The target is the transcription factor LuxR-like autoinducer-binding domain-containing protein of Marivivens niveibacter.

Target sequence: MKSTLTTAKSLCTSGFALGLHVVYTAPSIMLQTYRTDWTAKYVEKGMVVSDPTVHWAFQNRGAARWSEMDLPDPQNVMPQAAEYGLAYGCVTSIQPKDVQSMGFFARDDREFTDDEIETLLACTQKMHDLTDPSKPLSIDIRSDLKSLSVMLTTP

Starting binder sequence: MDLWEAFYRLMQEYVREINRADSPEDRRETIERAYERFEEFVEKHDPPEKDEETMYRLYRFALYMLLNQ

None of these binders has been made or tested, and every structure and outcome is a computed prediction.

Problem 1. Is the Thr54→Leu + Ala62→Leu variant predicted to be a poorer binder than the starting design?

Solution. No, it is a far better predicted binder and becomes the best design so far. Both edits lie in binder helix 3. Leu54 keeps threonine's contacts with target Phe58 and Gln59, while Leu62 adds target Gly46 to alanine's Val48 and Val49. Larger nonpolar side chains plausibly fill these greasy patches better. In binder helix 1, Gln12 and Asn19 gain hydrogen bonds to the target backbone, though Tyr8 loses target His55.

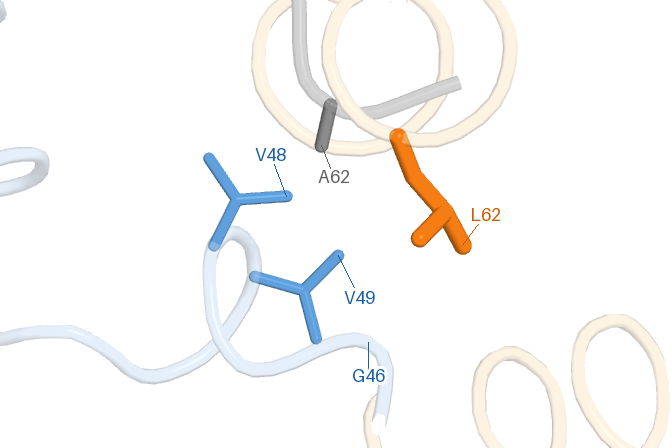
Ala62→Leu beside target Gly46, Val48 and Val49, with the old side chain gray, the new one orange and the target blue. In every panel, a dashed line is a polar contact in that particular model; the description keeps to bonds found in a majority of the models.

Problem 2. Can Arg57→Leu + Leu62→Tyr be expected to benefit binding?

Solution. No, the pair is predicted to be detrimental and is dropped. Leu57 still touches target Phe58 but cannot make arginine's hydrogen bonds to target Gln100 and the Tyr24 backbone. That loss may outweigh removing a positive charge near target Arg61. The bulkier Tyr62 reaches no new partners.

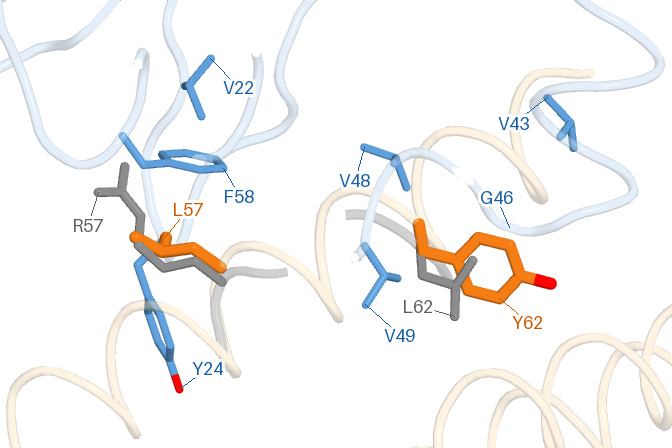
Arg57→Leu + Leu62→Tyr with target Tyr24, Gly46, Val48, Val49 and Phe58.

Problem 3. Predict the direction in which Val15→Asp + Tyr56→Phe shifts affinity.

Solution. Downward; predicted affinity falls steeply, and no reliable binding arrangement emerges. Binder Val15 grazes target Glu44, Lys45 and Gly46, so an aspartate there might be repelled by the glutamate. Binder Tyr56, which rests on target Thr25, also loses its hydroxyl. Neither edit is kept.

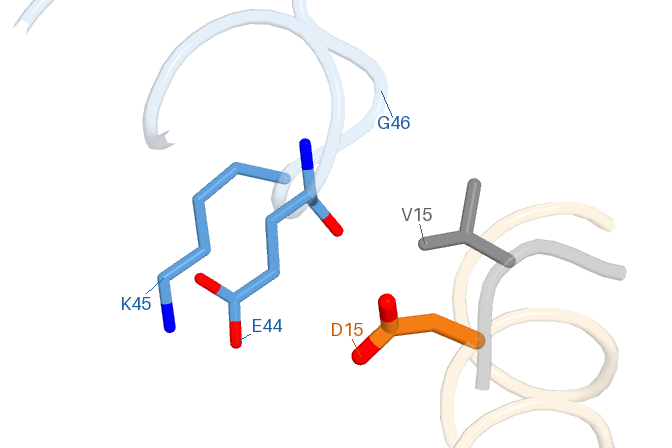
Val15→Asp, laid onto the earlier design's pose, near target Glu44, Lys45 and Gly46.

Problem 4. Is the Leu54→Ile + Leu58→Ile variant modelled as a poorer binder than the best design so far?

Solution. Yes, it is far poorer in the model. Binder Ile54 holds target Gln59 but loses Phe58, while Ile58 retains target Val49, His55 and Phe58. Isoleucine branches close to the backbone and may fit this surface less well despite being equally nonpolar. Both leucines stay.

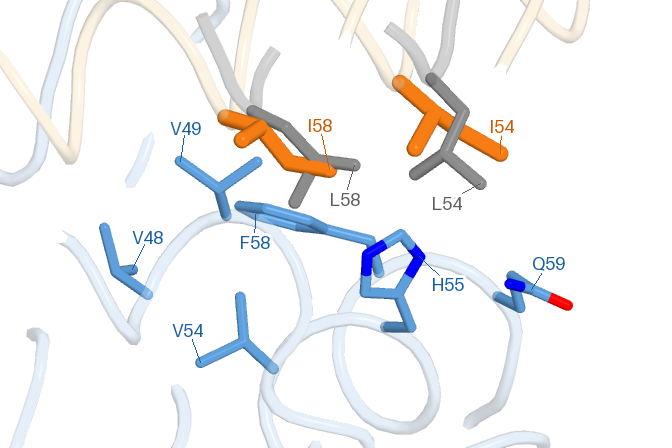
Leu54→Ile + Leu58→Ile with target Val49, His55, Phe58 and Gln59.

Problem 5. Is Tyr8→Trp + Leu62→Ala predicted to help the binder engage the target?

Solution. No, it is predicted to be very harmful, and the binder cannot be placed with confidence. Binder Tyr8 fits against target Val49, Ser50 and Pro74, where tryptophan may be too large. Ala62 also gives back the bulk gained in step 1. The pair is discarded.

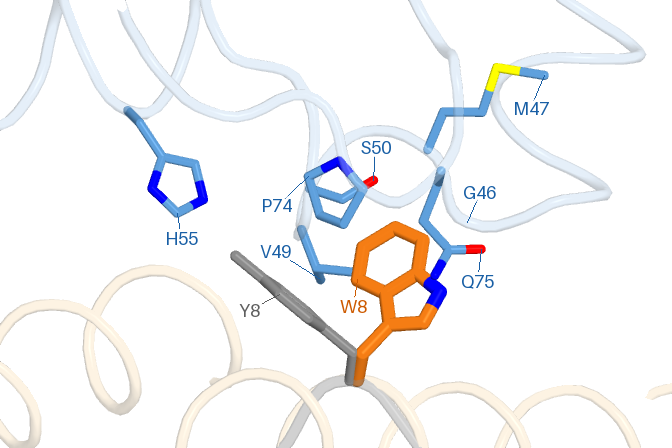
Tyr8→Trp, overlaid on the earlier design's pose, near target Val49, Ser50 and Pro74.

Problem 6. Which way is Arg57→Ile + Met65→Tyr expected to move affinity?

Solution. Downward; predicted affinity drops sharply, and the edits are dropped. Ile57 keeps only target Phe58, forfeiting arginine's hydrogen bonds as in step 2. Tyr65 adds target Val43 to methionine's Tyr42 and Val48, but binder Leu58, Phe61 and Tyr64 each lose a partner, perhaps because the rigid ring displaces helix 3.

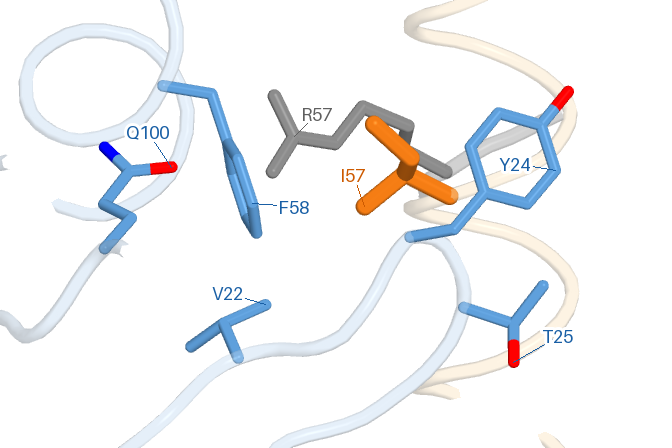
Arg57→Ile with target Tyr24, Thr25, Phe58 and Gln100.

Problem 7. Is the Tyr14→Ala + Phe61→Leu variant a poorer predicted binder than the best design so far?

Solution. No, it is predicted to bind better, and both edits are carried forward. Binder position 14 makes no lasting target contact with either side chain. Leu61 keeps target Val48 and Phe58 but gives up Pro27 and Val54. Meanwhile binder Phe7, Met11 and Leu66 gain target Val49, Gly46 and Val43, respectively, although Gln12 loses its hydrogen bond. The smaller leucine may let the helices settle differently, but an indirect effect of Ala14 is also possible.

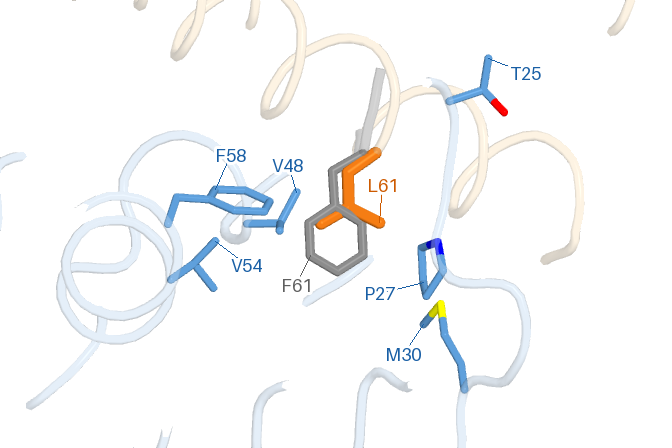
Phe61→Leu with target Pro27, Val48, Val54 and Phe58.

Problem 8. Can Thr30→Ala + Tyr64→Phe be regarded as beneficial to predicted binding?

Solution. No, it is detrimental in the model and is not kept. Binder position 30, in helix 2, has no steady target partner. Phe64 stays on target Met30 but trades Ala26 for Thr153, and binder Val15 loses target Lys45. Binder Arg60 gains a hydrogen bond to target Thr25, so the contacts do not clearly explain the decline.

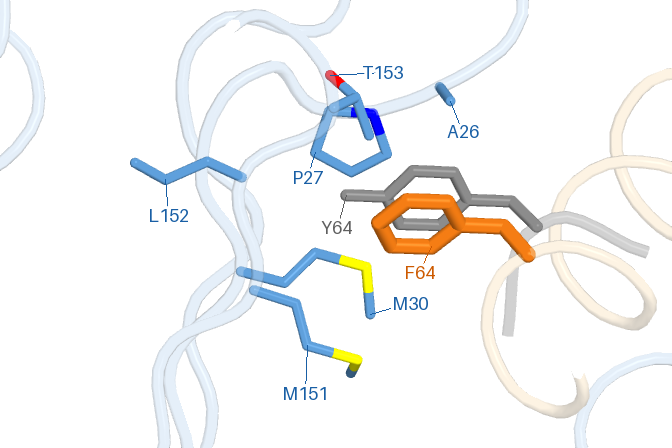
Tyr64→Phe with target Ala26, Met30 and Thr153.

Problem 9. Predict how Tyr64→Phe + Met65→Leu shifts affinity.

Solution. Downward; affinity likely drops, and the pair is set aside. Phe64 keeps target Ala26 but exchanges Met30 for Met151 and Thr153. Leu65 picks up target Met30 and loses Tyr42, which may require methionine's longer reach.

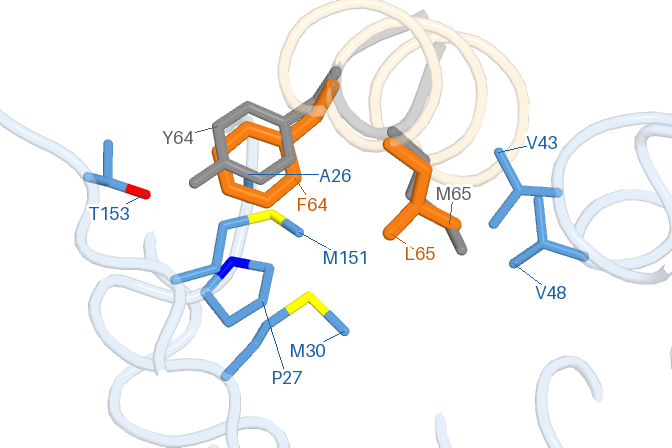
Tyr64→Phe + Met65→Leu with target Ala26, Met30, Val43, Val48, Met151 and Thr153.

Problem 10. Is the Leu58→Lys + Tyr64→Phe variant expected to bind more poorly than the best design so far?

Solution. Yes, it is predicted to bind far more poorly and is dropped. Binder Lys58 keeps leucine's partners and adds hydrogen bonds to target His55 and the Val49 backbone. These probably cannot repay the cost of burying a charge beside target Val49 and Phe58. Phe64 keeps tyrosine's contacts, while binder Trp4 loses target His55.

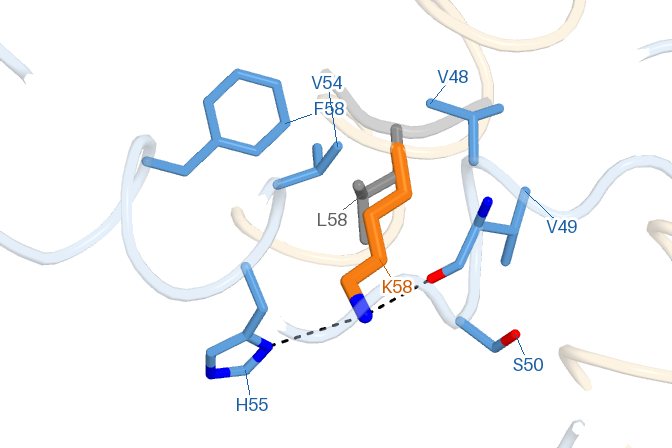
Leu58→Lys with target Val49, His55 and Phe58.

Problem 11. Is Tyr56→Arg + Tyr64→Phe predicted to benefit binding?

Solution. No, it is predicted to be detrimental, so both tyrosines stay. Binder Tyr56 now has no steady target contact, and arginine only brushes target Thr25. Phe64 leaves target Ala26 for Met151 and Thr153. Every Phe64 variant has lost ground, along with binder Val15's contact with target Lys45. This suggests that the hydroxyl helps position the binder, though the edit never appears alone.

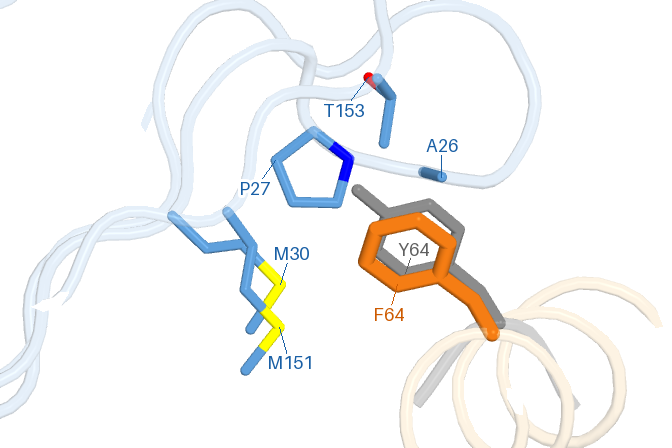
Tyr64→Phe with target Ala26, Met30, Met151 and Thr153.

Problem 12. Predict the direction of the affinity change for Asn19→His + Met65→Thr.

Solution. Downward; predicted affinity falls greatly, with no dependable model of the complex. Binder Asn19 hydrogen-bonds to the backbone of target Glu44, a geometry histidine may not reproduce. Threonine is probably too short and polar to cover target Tyr42, Val43 and Val48 as methionine does. Neither edit is retained.

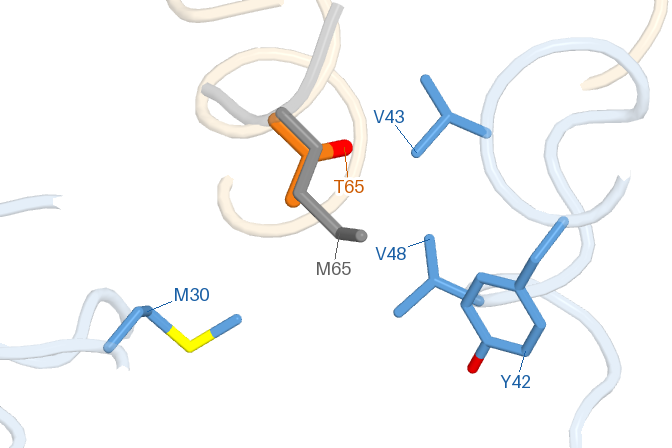
Met65→Thr with target Tyr42, Val43 and Val48.

Problem 13. Is the Val15→Thr + Met65→Leu variant a poorer binder, by prediction, than the best design so far?

Solution. Yes, it is a poorer predicted binder and is discarded. Binder Val15 rests on target Lys45, whereas the more polar threonine only skims that stretch. Leu65 keeps target Val48 but loses Val43 and, as in step 9, Tyr42. Both edits thin the packing, so either could be responsible.

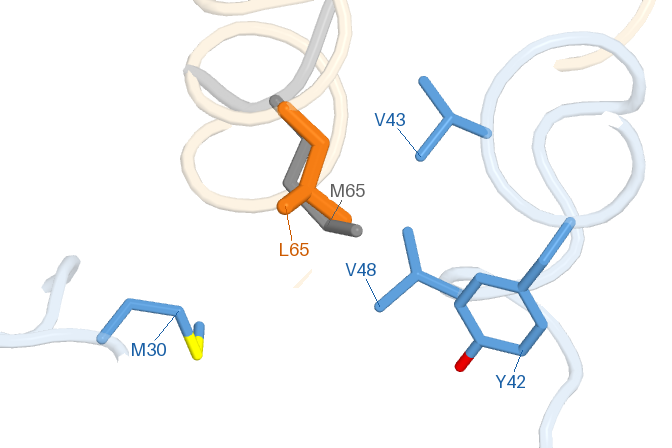
Met65→Leu with target Tyr42, Val43 and Val48.

Problem 14. Can Leu58→Ile + Gln69→Lys be expected to improve engagement of the target?

Solution. No, it is predicted to be strongly detrimental and is not adopted. Lys69, at the binder's tail, stays on target Val43 and gains a salt bridge to Glu44. Ile58 keeps leucine's partners, but binder Phe7, Met11 and Val15 each lose a target contact. Isoleucine's shape may unseat helix 1, at a cost that one salt bridge cannot offset.

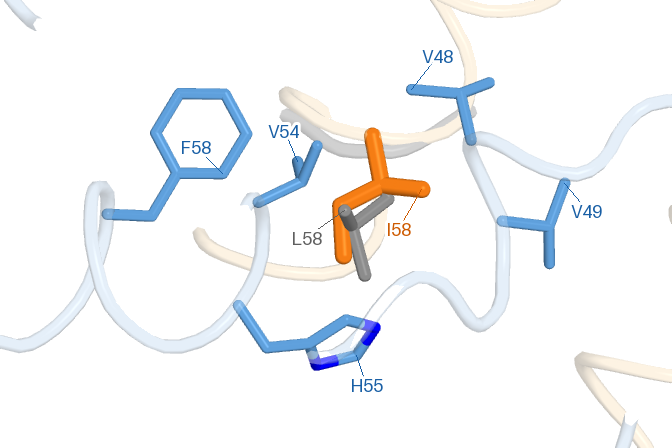
Leu58→Ile with target Val49, His55 and Phe58.

Problem 15. Which way does Trp4→Phe + Gln69→Glu shift predicted affinity?

Solution. Downward; computed affinity drops by a large margin, and the pair is dropped. Binder Trp4 lies against target His55, which the smaller phenylalanine no longer holds. Glu69 keeps target Val43 but brings a negative charge toward Glu44, which may add to the penalty.

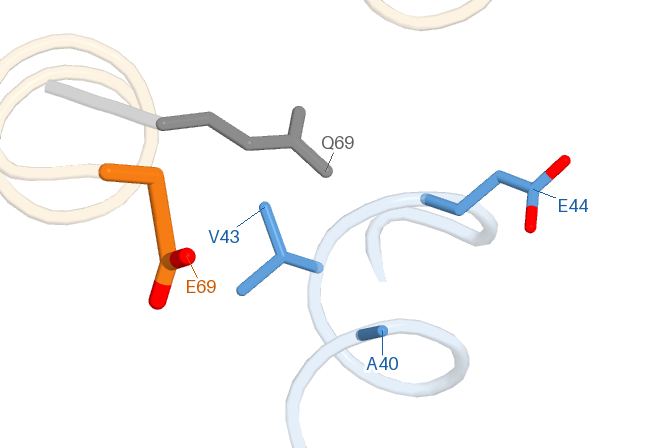
Gln69→Glu with target Ala40, Val43 and Glu44.

Problem 16. Is the Tyr8→Glu + Leu62→Val variant predicted to be a poorer binder than the best design so far?

Solution. Yes, it is far poorer by prediction, with no trustworthy placement on the target. Glutamate replaces a ring with a charge near nonpolar target Val49 and Pro74, and valine shortens the side chain covering target Gly46, Val48 and Val49. As in step 5, both positions change together, so their effects cannot be separated. Tyr8 and Leu62 remain.

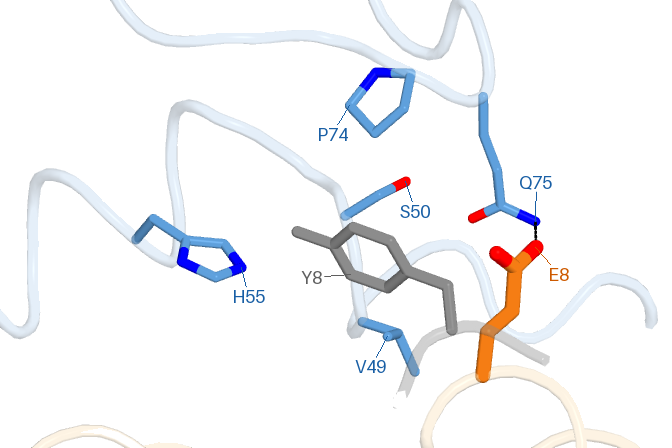
Tyr8→Glu, set onto the earlier design's pose, near target Val49, Ser50 and Pro74.

Problem 17. Can Leu58→Met + Arg60→Ser be regarded as beneficial to modelled binding?

Solution. No, it is highly detrimental in the model and is not kept. Binder Met58 retains target Val49, His55 and Phe58, and Ser60 still touches target Thr25. Binder Leu66 loses target Val43 while Tyr56 gains Thr25. Such modest changes do not account for so large a decline.

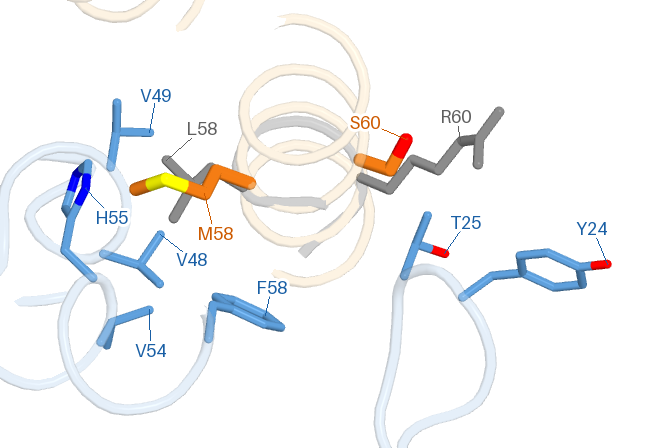
Leu58→Met + Arg60→Ser with target Thr25, Val49, His55 and Phe58.

The best design overall comes from step 7 and carries Tyr14→Ala + Thr54→Leu + Phe61→Leu + Ala62→Leu. It is predicted to bind far better than the starting design, through a confidently modelled interface.

Final binder sequence: MDLWEAFYRLMQEAVREINRADSPEDRRETIERAYERFEEFVEKHDPPEKDEELMYRLYRLLLYMLLNQ

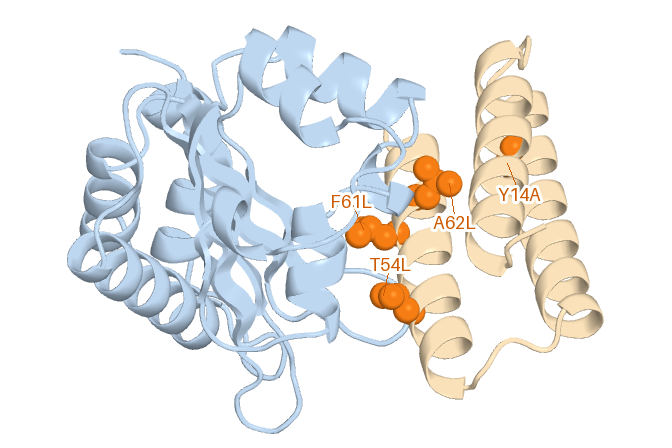
The final complex, with the target pale blue, the binder pale orange and side chains that differ from the start as orange spheres.

The predictions favor leucines at binder positions 54, 58, 61 and 62, covering a largely nonpolar surface around target Val48, Val49 and Phe58. They favor long, flexible Met65 across target Tyr42, Val43 and Val48, Tyr64 on target Ala26 and Met30, and a polar arginine at binder position 57. From helix 1, they favor Trp4 on target His55, Tyr8 against target Val49, Ser50 and Pro74, Val15 on target Lys45, and Asn19 bonded to the target's Glu44 backbone.

Since the edits come in pairs, these preferences are inferences. The predictions disfavor replacing binder Leu58, even with a similar side chain, shrinking positions 4, 62 or 65, and adding charge beside the nonpolar patch or acid near target Glu44. In these models, an extra hydrogen bond or salt bridge does not make up for disturbed packing.